Substitutions in a minibinder against a DUF465 domain-containing protein

The target is a DUF465 domain-containing protein: MNETEAQLFARLKEEDTEFRRLAEKHREFDRKIMEFDRIYYLTSDQERKRKELQKLKLKIKDEMYAIMRRHTQAQDATVIPSGSPGQSPDGGYQRKG

The starting binder is: GDAEAMRKIDERIDELMDSMAYSGTTAEEAAERLYFLLERNGLIEFFKKNKKKIAARIDELAKEYGVSESDAEKMKKALAKLAQ

This is the structural model for those sequences.
């Protein structure tokens, strides 16, 4: 497949119902963040809420990328997770930890 | 300081490229959101002094996110117009 990542993303928004729902959620959270970005003085609670919304967008993006990977059918050669030494729990913060 | 200002700007550019790539944010909307960050943090003069550096980061992050060169140029033009 000779498709770029951006082209695959656009096509999946049209063709994959799950991907489209995730994109709609990402947009919804982005609109909420945009409202905060127009406020001149954010309170500490508003800043925290904005940060939480950015984290939610990141989670949705991770799910969207998982779907994209299935479409590229990349070999599981990226099992690199095993080479990722660690699941971080122990990782906390640590080190921790 | 200048490093902290640049970090704030860079982080916001990164967020806005994600919004352009995945949420349909237009180049003009992205420029406005960055401009509001500059204005409320007193960074408009910093932006003017570091215009080339910030433009380069916009181009680099646009490439990373797959935002077109045309949209990156529109964002930079709109931002410059707002800051003038």
């Amino acid at each position: 497949m000779n498709e770029t990542e951006a082209q695959l993303f656009a096509r999946l928004k049209e063709e994959d119902t799950e991907f489209r729902r995730l994109a709609e959620k990402h947009r919804e959270f982005d609109r909420k963040i945009m409202e905060f970005d127009r406020i001149y003085y954010l309170t500490s609670d508003q800043e925290r809420k904005r940060k939480e919304l950015q984290k939610l967008k990141l989670k949705i993006k991770d799910e969207m990328y998982a779907i994209m990977r299935r479409h590229t059918q990349a070999q599981d050669a990226t099992v690199i997770p095993s080479g990722s030494p660690g699941q971080s729990p122990d990782g906390g913060y640590q080190r921790k930890g | 300081g200048d490093a902290e200002a640049m970090r704030k700007i860079d982080e916001r550019i990164d967020e806005l490229m994600d919004s352009m790539a995945y949420s349909g944010t237009t180049a003009e909307e992205a420029a406005e959101r960055l401009y509001f960050l500059l204005e409320r943090n007193g960074l408009i003069e910093f932006f003017k002094k570091n215009k080339k550096k910030i433009a380069a980061r916009i181009d680099e992050l646009a490439k990373e996110y797959g935002v077109s060169e045309s949209d990156a140029e529109k964002m930079k033009k709109a931002l410059a117009k707002l800051a003038q």

All structures and binding effects described here are computed predictions, not laboratory measurements.

Does the mutant with K to E at binder position 63 gain or lose predicted affinity relative to the starting design?

Result: Neither. On helix 3, neither lysine nor glutamate makes steady contact with the target, which probably explains why reversing the charge matters so little. The starting design remains the parent, the best design so far and the basis of the next mutant.

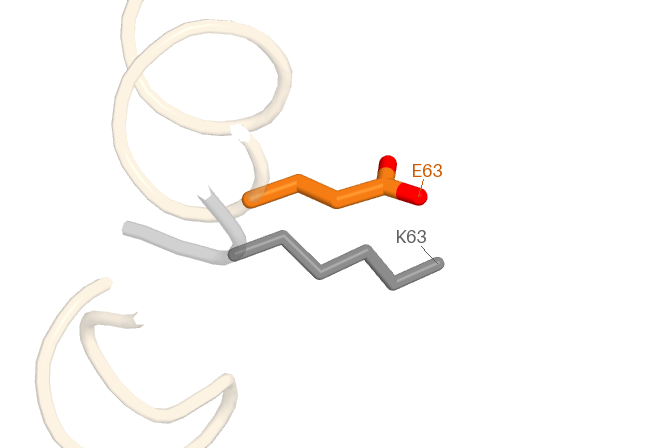
K to E at position 63, with the old side chain gray and the new one orange; target residues, blue when drawn, are too distant to appear. In every panel, a dashed line is a polar contact in that particular model; the text goes by what most predictions agree on, which may be fewer bonds.

Might E to Q at position 15 be expected to weaken binding?

Result: Yes, poorer binding is expected. E15, on helix 1, forms a salt bridge with target R50 and both hydrogen-bonds to and rests against target Q54. Glutamine has a similar shape but no charge, and the mutant cannot be placed reliably on the target, suggesting that the charge matters. The parent keeps E15.

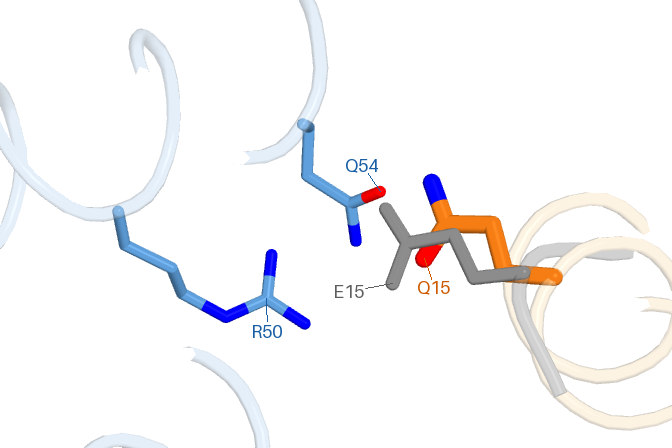
E to Q at position 15, with target R50 and Q54.

Is A to D at position 80 tolerated without loss of predicted affinity?

Result: Yes, with predicted affinity about unchanged. This helix 4 position has no lasting contact with the target as either alanine or aspartate. The substitution is not carried forward.

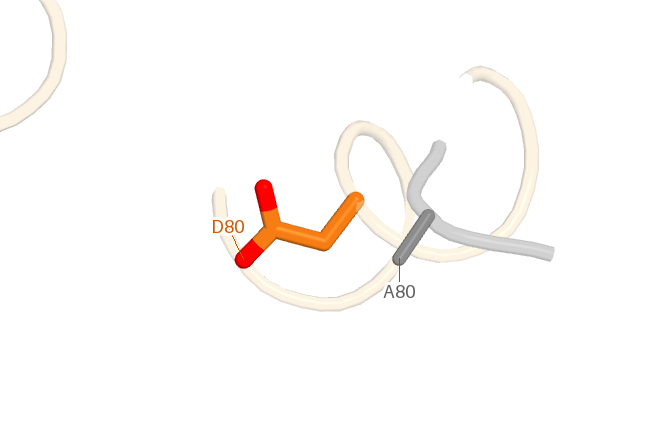
A to D at position 80, with no target residue near enough to draw.

Do A to P at position 21 and Y to F at position 22 together raise or lower predicted affinity?

Result: They lower it. On the parent's helix 1, A21 grazes target F9, while Y22 lies against target F9, K61 and Y65 and hydrogen-bonds to Y65. The mutant has no dependable modelled arrangement and is dropped. Proline may distort the helix, but this pair alone cannot separate that from the loss of the tyrosine hydroxyl.

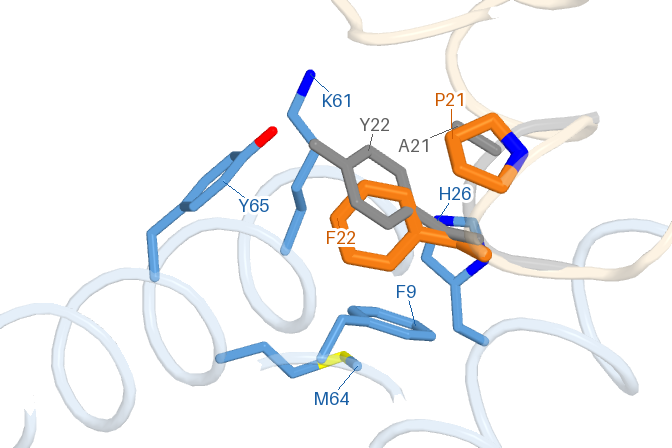
A to P at position 21 and Y to F at position 22, with target F9, K61 and Y65.

Might Y to F at position 22, on its own, be expected to weaken binding?

Result: No; binding is expected to be similar. F22 loses the hydrogen bond but still meets target F9, K61 and Y65, plus H26, and binder R40 gains a hydrogen bond to the backbone of target D37. The hydroxyl appears dispensable, pointing to proline as the likely problem in the previous pair. The parent keeps Y22.

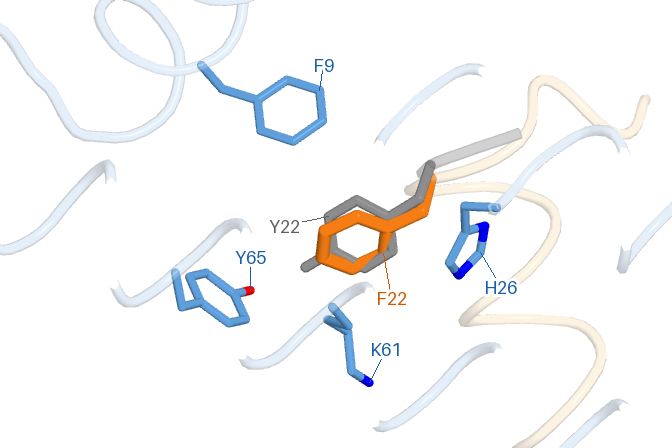
Y to F at position 22, with target F9, H26, K61 and Y65.

Is R to M at position 33 tolerated without loss of predicted affinity?

Result: No, predicted affinity is lost. R33, on helix 2, forms salt bridges with target D30 and D37 and leans on target M34. Methionine fits against target M34, D37 and R38 but cannot form those bridges, and binder S19 loses its hydrogen bond to target K57. Nonpolar contact seems a poor exchange for charge pairing, and R33 stays.

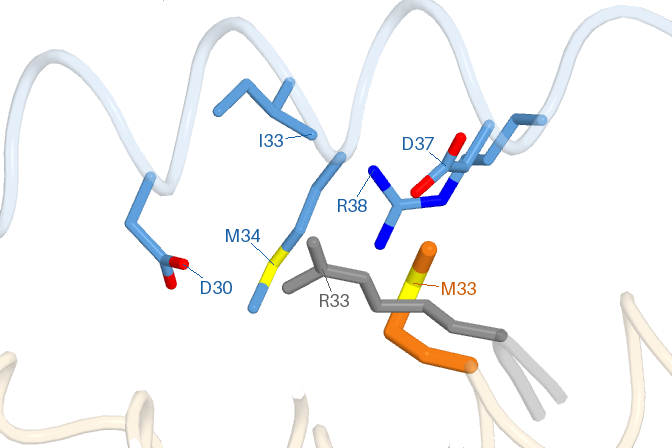
R to M at position 33, with target D30, M34, D37 and R38.

Does the mutant with E to L at position 15 gain or lose predicted affinity?

Result: It loses predicted affinity. Leucine can supply neither the salt bridge to target R50 nor the hydrogen bond to target Q54, and the binder's placement becomes uncertain. With polar and nonpolar neutral replacements both falling short, the negative charge looks important. E15 stays.

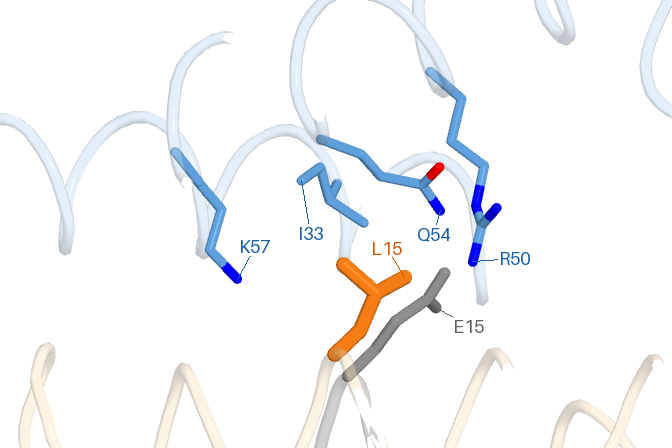
E to L at position 15, with target I33, R50, Q54 and K57.

Might T to V at position 25 be expected to weaken binding?

Result: No; better binding is expected. T25, in the loop between helices 1 and 2, hydrogen-bonds to target D30. Valine has a methyl in place of the hydroxyl and only brushes that residue, while binder R33 loses its salt bridge to target D37. These lost contacts do not explain the gain. The mutant becomes the parent.

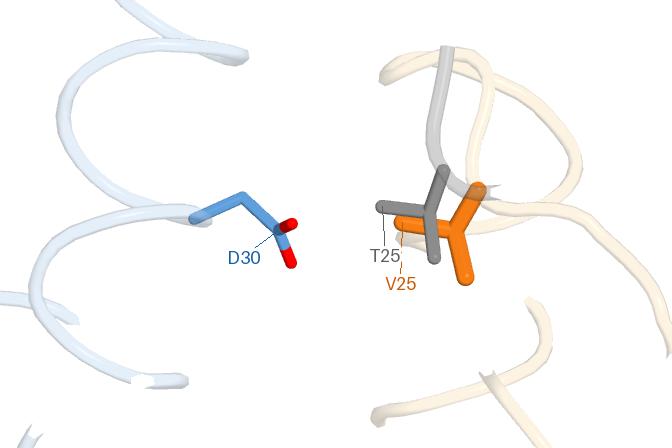
T to V at position 25, with target D30.

Is R to L at position 33 tolerated without loss of predicted affinity?

Result: No, predicted affinity falls sharply. In this parent, R33 pairs with target D30 and lies against target M34. With leucine, no reliable complex emerges. As with methionine, a hydrophobic side chain apparently cannot stand in for the long, positively charged arginine, which is retained.

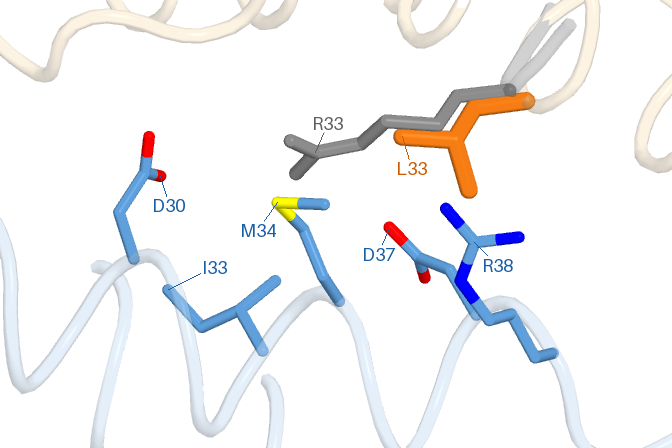
R to L at position 33, with target D30, M34 and D37.

Does D to E at position 18 raise or lower predicted affinity?

Result: It raises it. D18, on helix 1, hydrogen-bonds to target H26 and forms salt bridges with target K57 and K61. Glutamate, one methylene longer, keeps the hydrogen bond but trades the bridges for packing against target H26 and K61. The binder shifts, its Y22 reaches target M64, and its E15 loses the hydrogen bond to target Q54. The added packing may outweigh the lost polar contacts. This mutant becomes the parent.

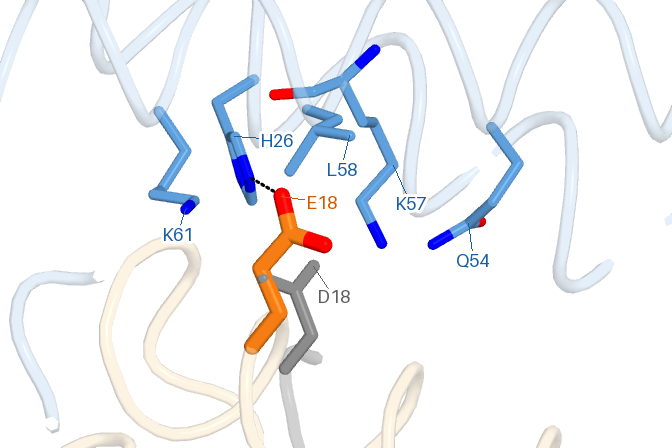
D to E at position 18, with target H26, K57 and K61.

Might E to L at position 29 with R to E at position 33 be expected to weaken binding?

Result: Yes, much poorer binding is expected. On helix 2, E29 only skims target M34, whereas R33 rests on it and pairs with target D30. The mutant cannot be positioned with confidence and is discarded. Repulsion between binder E33 and target D30 is plausible, though neither substitution is isolated.

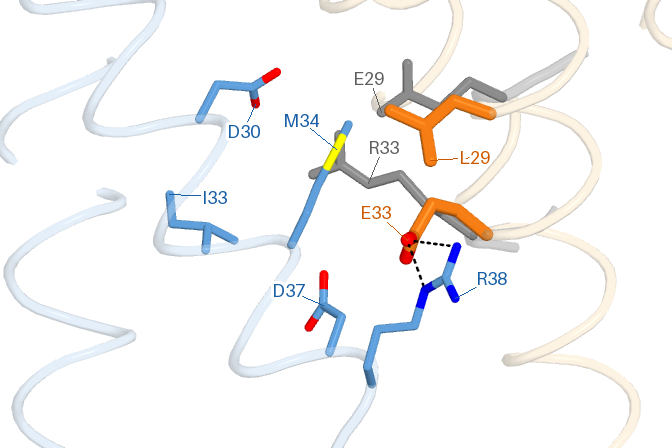
E to L at position 29 and R to E at position 33, with target D30, M34 and D37.

Is Y to M at position 22 tolerated without loss of predicted affinity?

Result: No, predicted affinity drops. Methionine touches the same target residues as tyrosine: F9, H26, K61 and M64. The binder shifts, its E15 regaining the hydrogen bond to target Q54 and its S23 losing one to the backbone of target H26. Since phenylalanine is tolerated in an earlier parent, a rigid aromatic ring may suit this patch better than a flexible chain. Y22 stays.

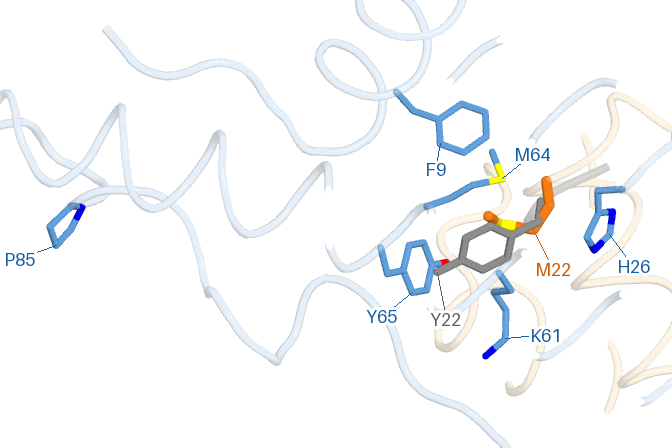
Y to M at position 22, with target F9, H26, K61 and M64.

Does the mutant with A to K at position 56 gain or lose predicted affinity?

Result: Neither. This helix 3 position does not steadily engage the target before or after, so the added charge appears to have no partner there. The parent is unchanged.

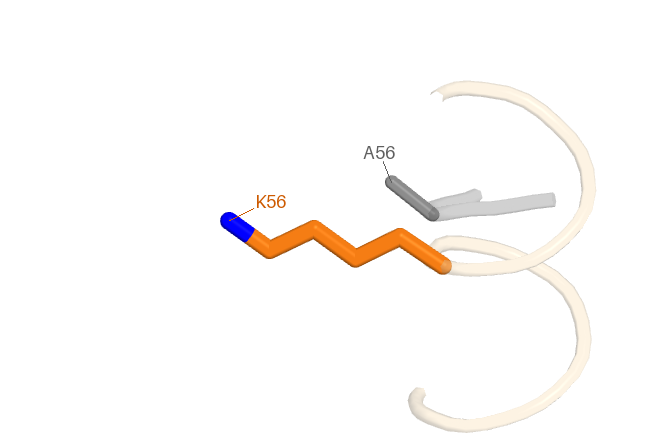
A to K at position 56, with no target residue near enough to draw.

Might F to M at position 36 be expected to weaken binding?

Result: No; similar binding is expected. F36, on helix 2, sits against target D37 and R38, and methionine keeps only the contact with R38. A ring seems less necessary here than at binder position 22. The parent keeps F36.

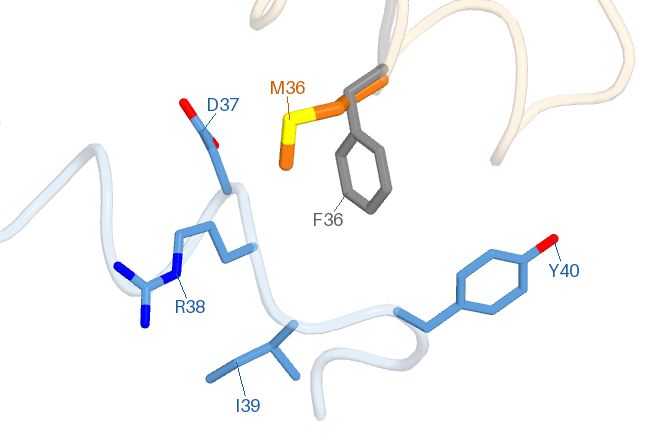
F to M at position 36, with target D37, R38, I39 and Y40.

Are G to S at position 1 and L to F at position 37 tolerated together without loss of predicted affinity?

Result: Yes, and predicted affinity even improves. Neither position 1, at the binder's N-terminus, nor position 37, on helix 2, makes steady target contact before or after. Binder S23 gains a hydrogen bond to the backbone of target R27, so the effect may be indirect, but neither substitution can be credited alone. Both pass into the new parent.

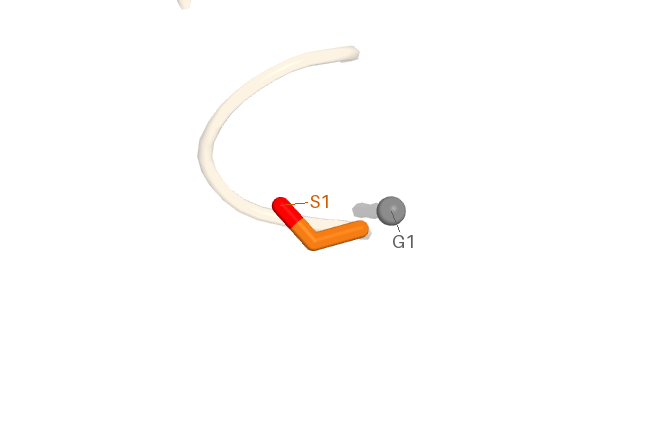
G to S at position 1, with the old binder laid onto the new pose and no target residue near enough to draw.

Do R to Q at position 12 and S to Q at position 23 together raise or lower predicted affinity?

Result: They lower it greatly. On helix 1, R12 forms a salt bridge with target D37, despite lying near the positive target R50. S23 nestles against target R27 and D30 and hydrogen-bonds with target H26 and R27, including their backbones. The mutant finds no convincing placement and is dropped. The lost charge at 12, crowding at 23, or both could be responsible.

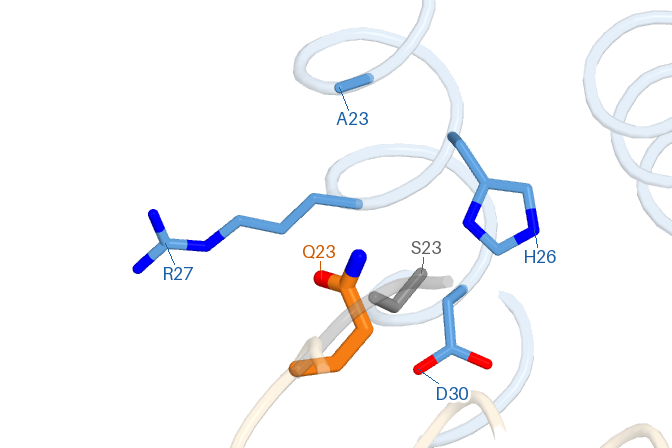
S to Q at position 23, with target A23, H26, R27 and D30.

Might E to Y at position 18 with R to V at position 33 be expected to weaken binding?

Result: Yes, far poorer binding is expected. Y18 still lies against target H26 and K61 but loses the hydrogen bond to H26. V33 touches target M34 and D37 but cannot pair with target D30. The binder shifts, bringing its V25 against target M34 and its E39 against target Y40. Meanwhile, binder E15, S19 and Y22 lose their links to target R50, K57 and H26, respectively. The new packing apparently cannot offset these losses, though each substitution's share is unknown. Neither is kept.

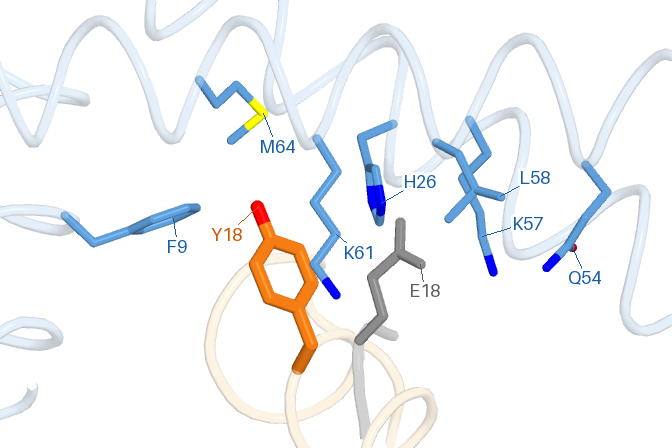
E to Y at position 18, with target H26, K57 and K61.

Is E to A at position 39 tolerated without loss of predicted affinity?

Result: Yes, predicted affinity is about the same. Glutamate and alanine at this helix 2 position both make only glancing contact with target Y40, so the longer side chain seems to add little. The parent keeps E39.

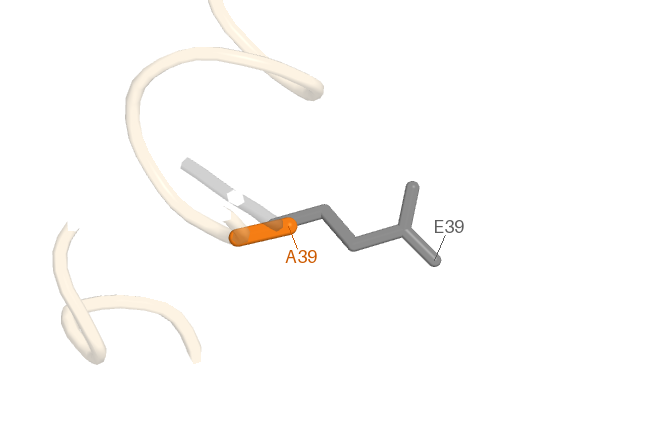
E to A at position 39, with no target residue near enough to draw.

Does K to E at position 63 raise or lower predicted affinity in the current parent?

Result: Neither. As in the starting design, neither side chain holds a steady contact with the target from helix 3. The parent keeps K63.

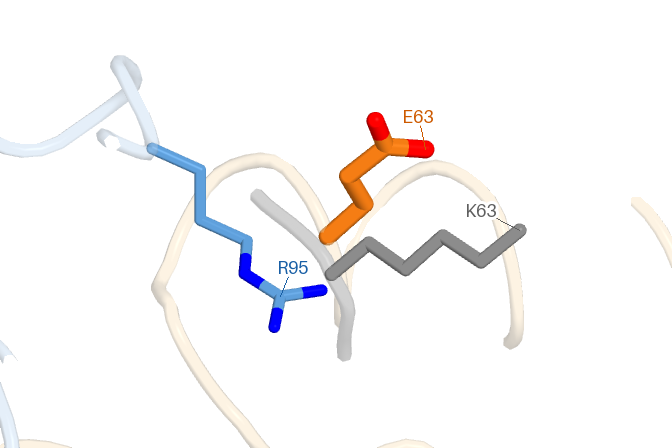
K to E at position 63, with target R95.

The best design overall is: SDAEAMRKIDERIDELMESMAYSGVTAEEAAERLYFFLERNGLIEFFKKNKKKIAARIDELAKEYGVSESDAEKMKKALAKLAQ

It carries G to S at position 1, D to E at position 18, T to V at position 25 and L to F at position 37. It is predicted to bind far better than the starting design, with a confidently modelled interface.

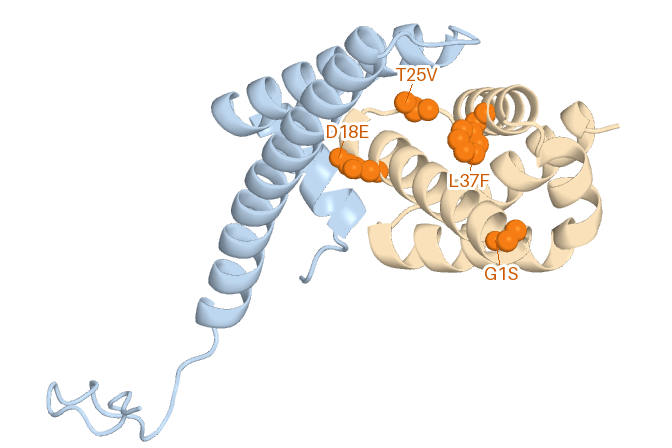
The final complex, with the target pale blue, the binder pale orange and the side chains that differ from the start as orange spheres.

What does this target want from a binder? The predictions favor an interface carried by helices 1 and 2, with complementary charges: glutamate at 15 facing target R50, and arginine at 33 reaching target D30 while resting on target M34. They favor glutamate over aspartate at 18, against target H26 and K61, and an aromatic ring at 22, beside target F9, H26, K61 and M64. Arginine at 12, facing target D37, and a small serine at 23, by target H26 and R27, look worth keeping, although they are only tested together. Valine at 25 and the pair of serine at 1 and phenylalanine at 37 are also favored, for reasons the contacts leave unclear.

Binder S19 hydrogen-bonds to target D30 and K57, and binder R40 to the backbone of target D37 and I39, but neither is varied. Binder E29 pairs with target R31 in the final model but is never changed alone. Position 36 accepts phenylalanine or methionine, and the substitutions tried at 39, 56, 63 and 80 make little difference. The predictions argue against neutral replacements at 15, nonpolar ones at 33 and methionine at 22, and probably also against proline at 21 and a negative charge at 33.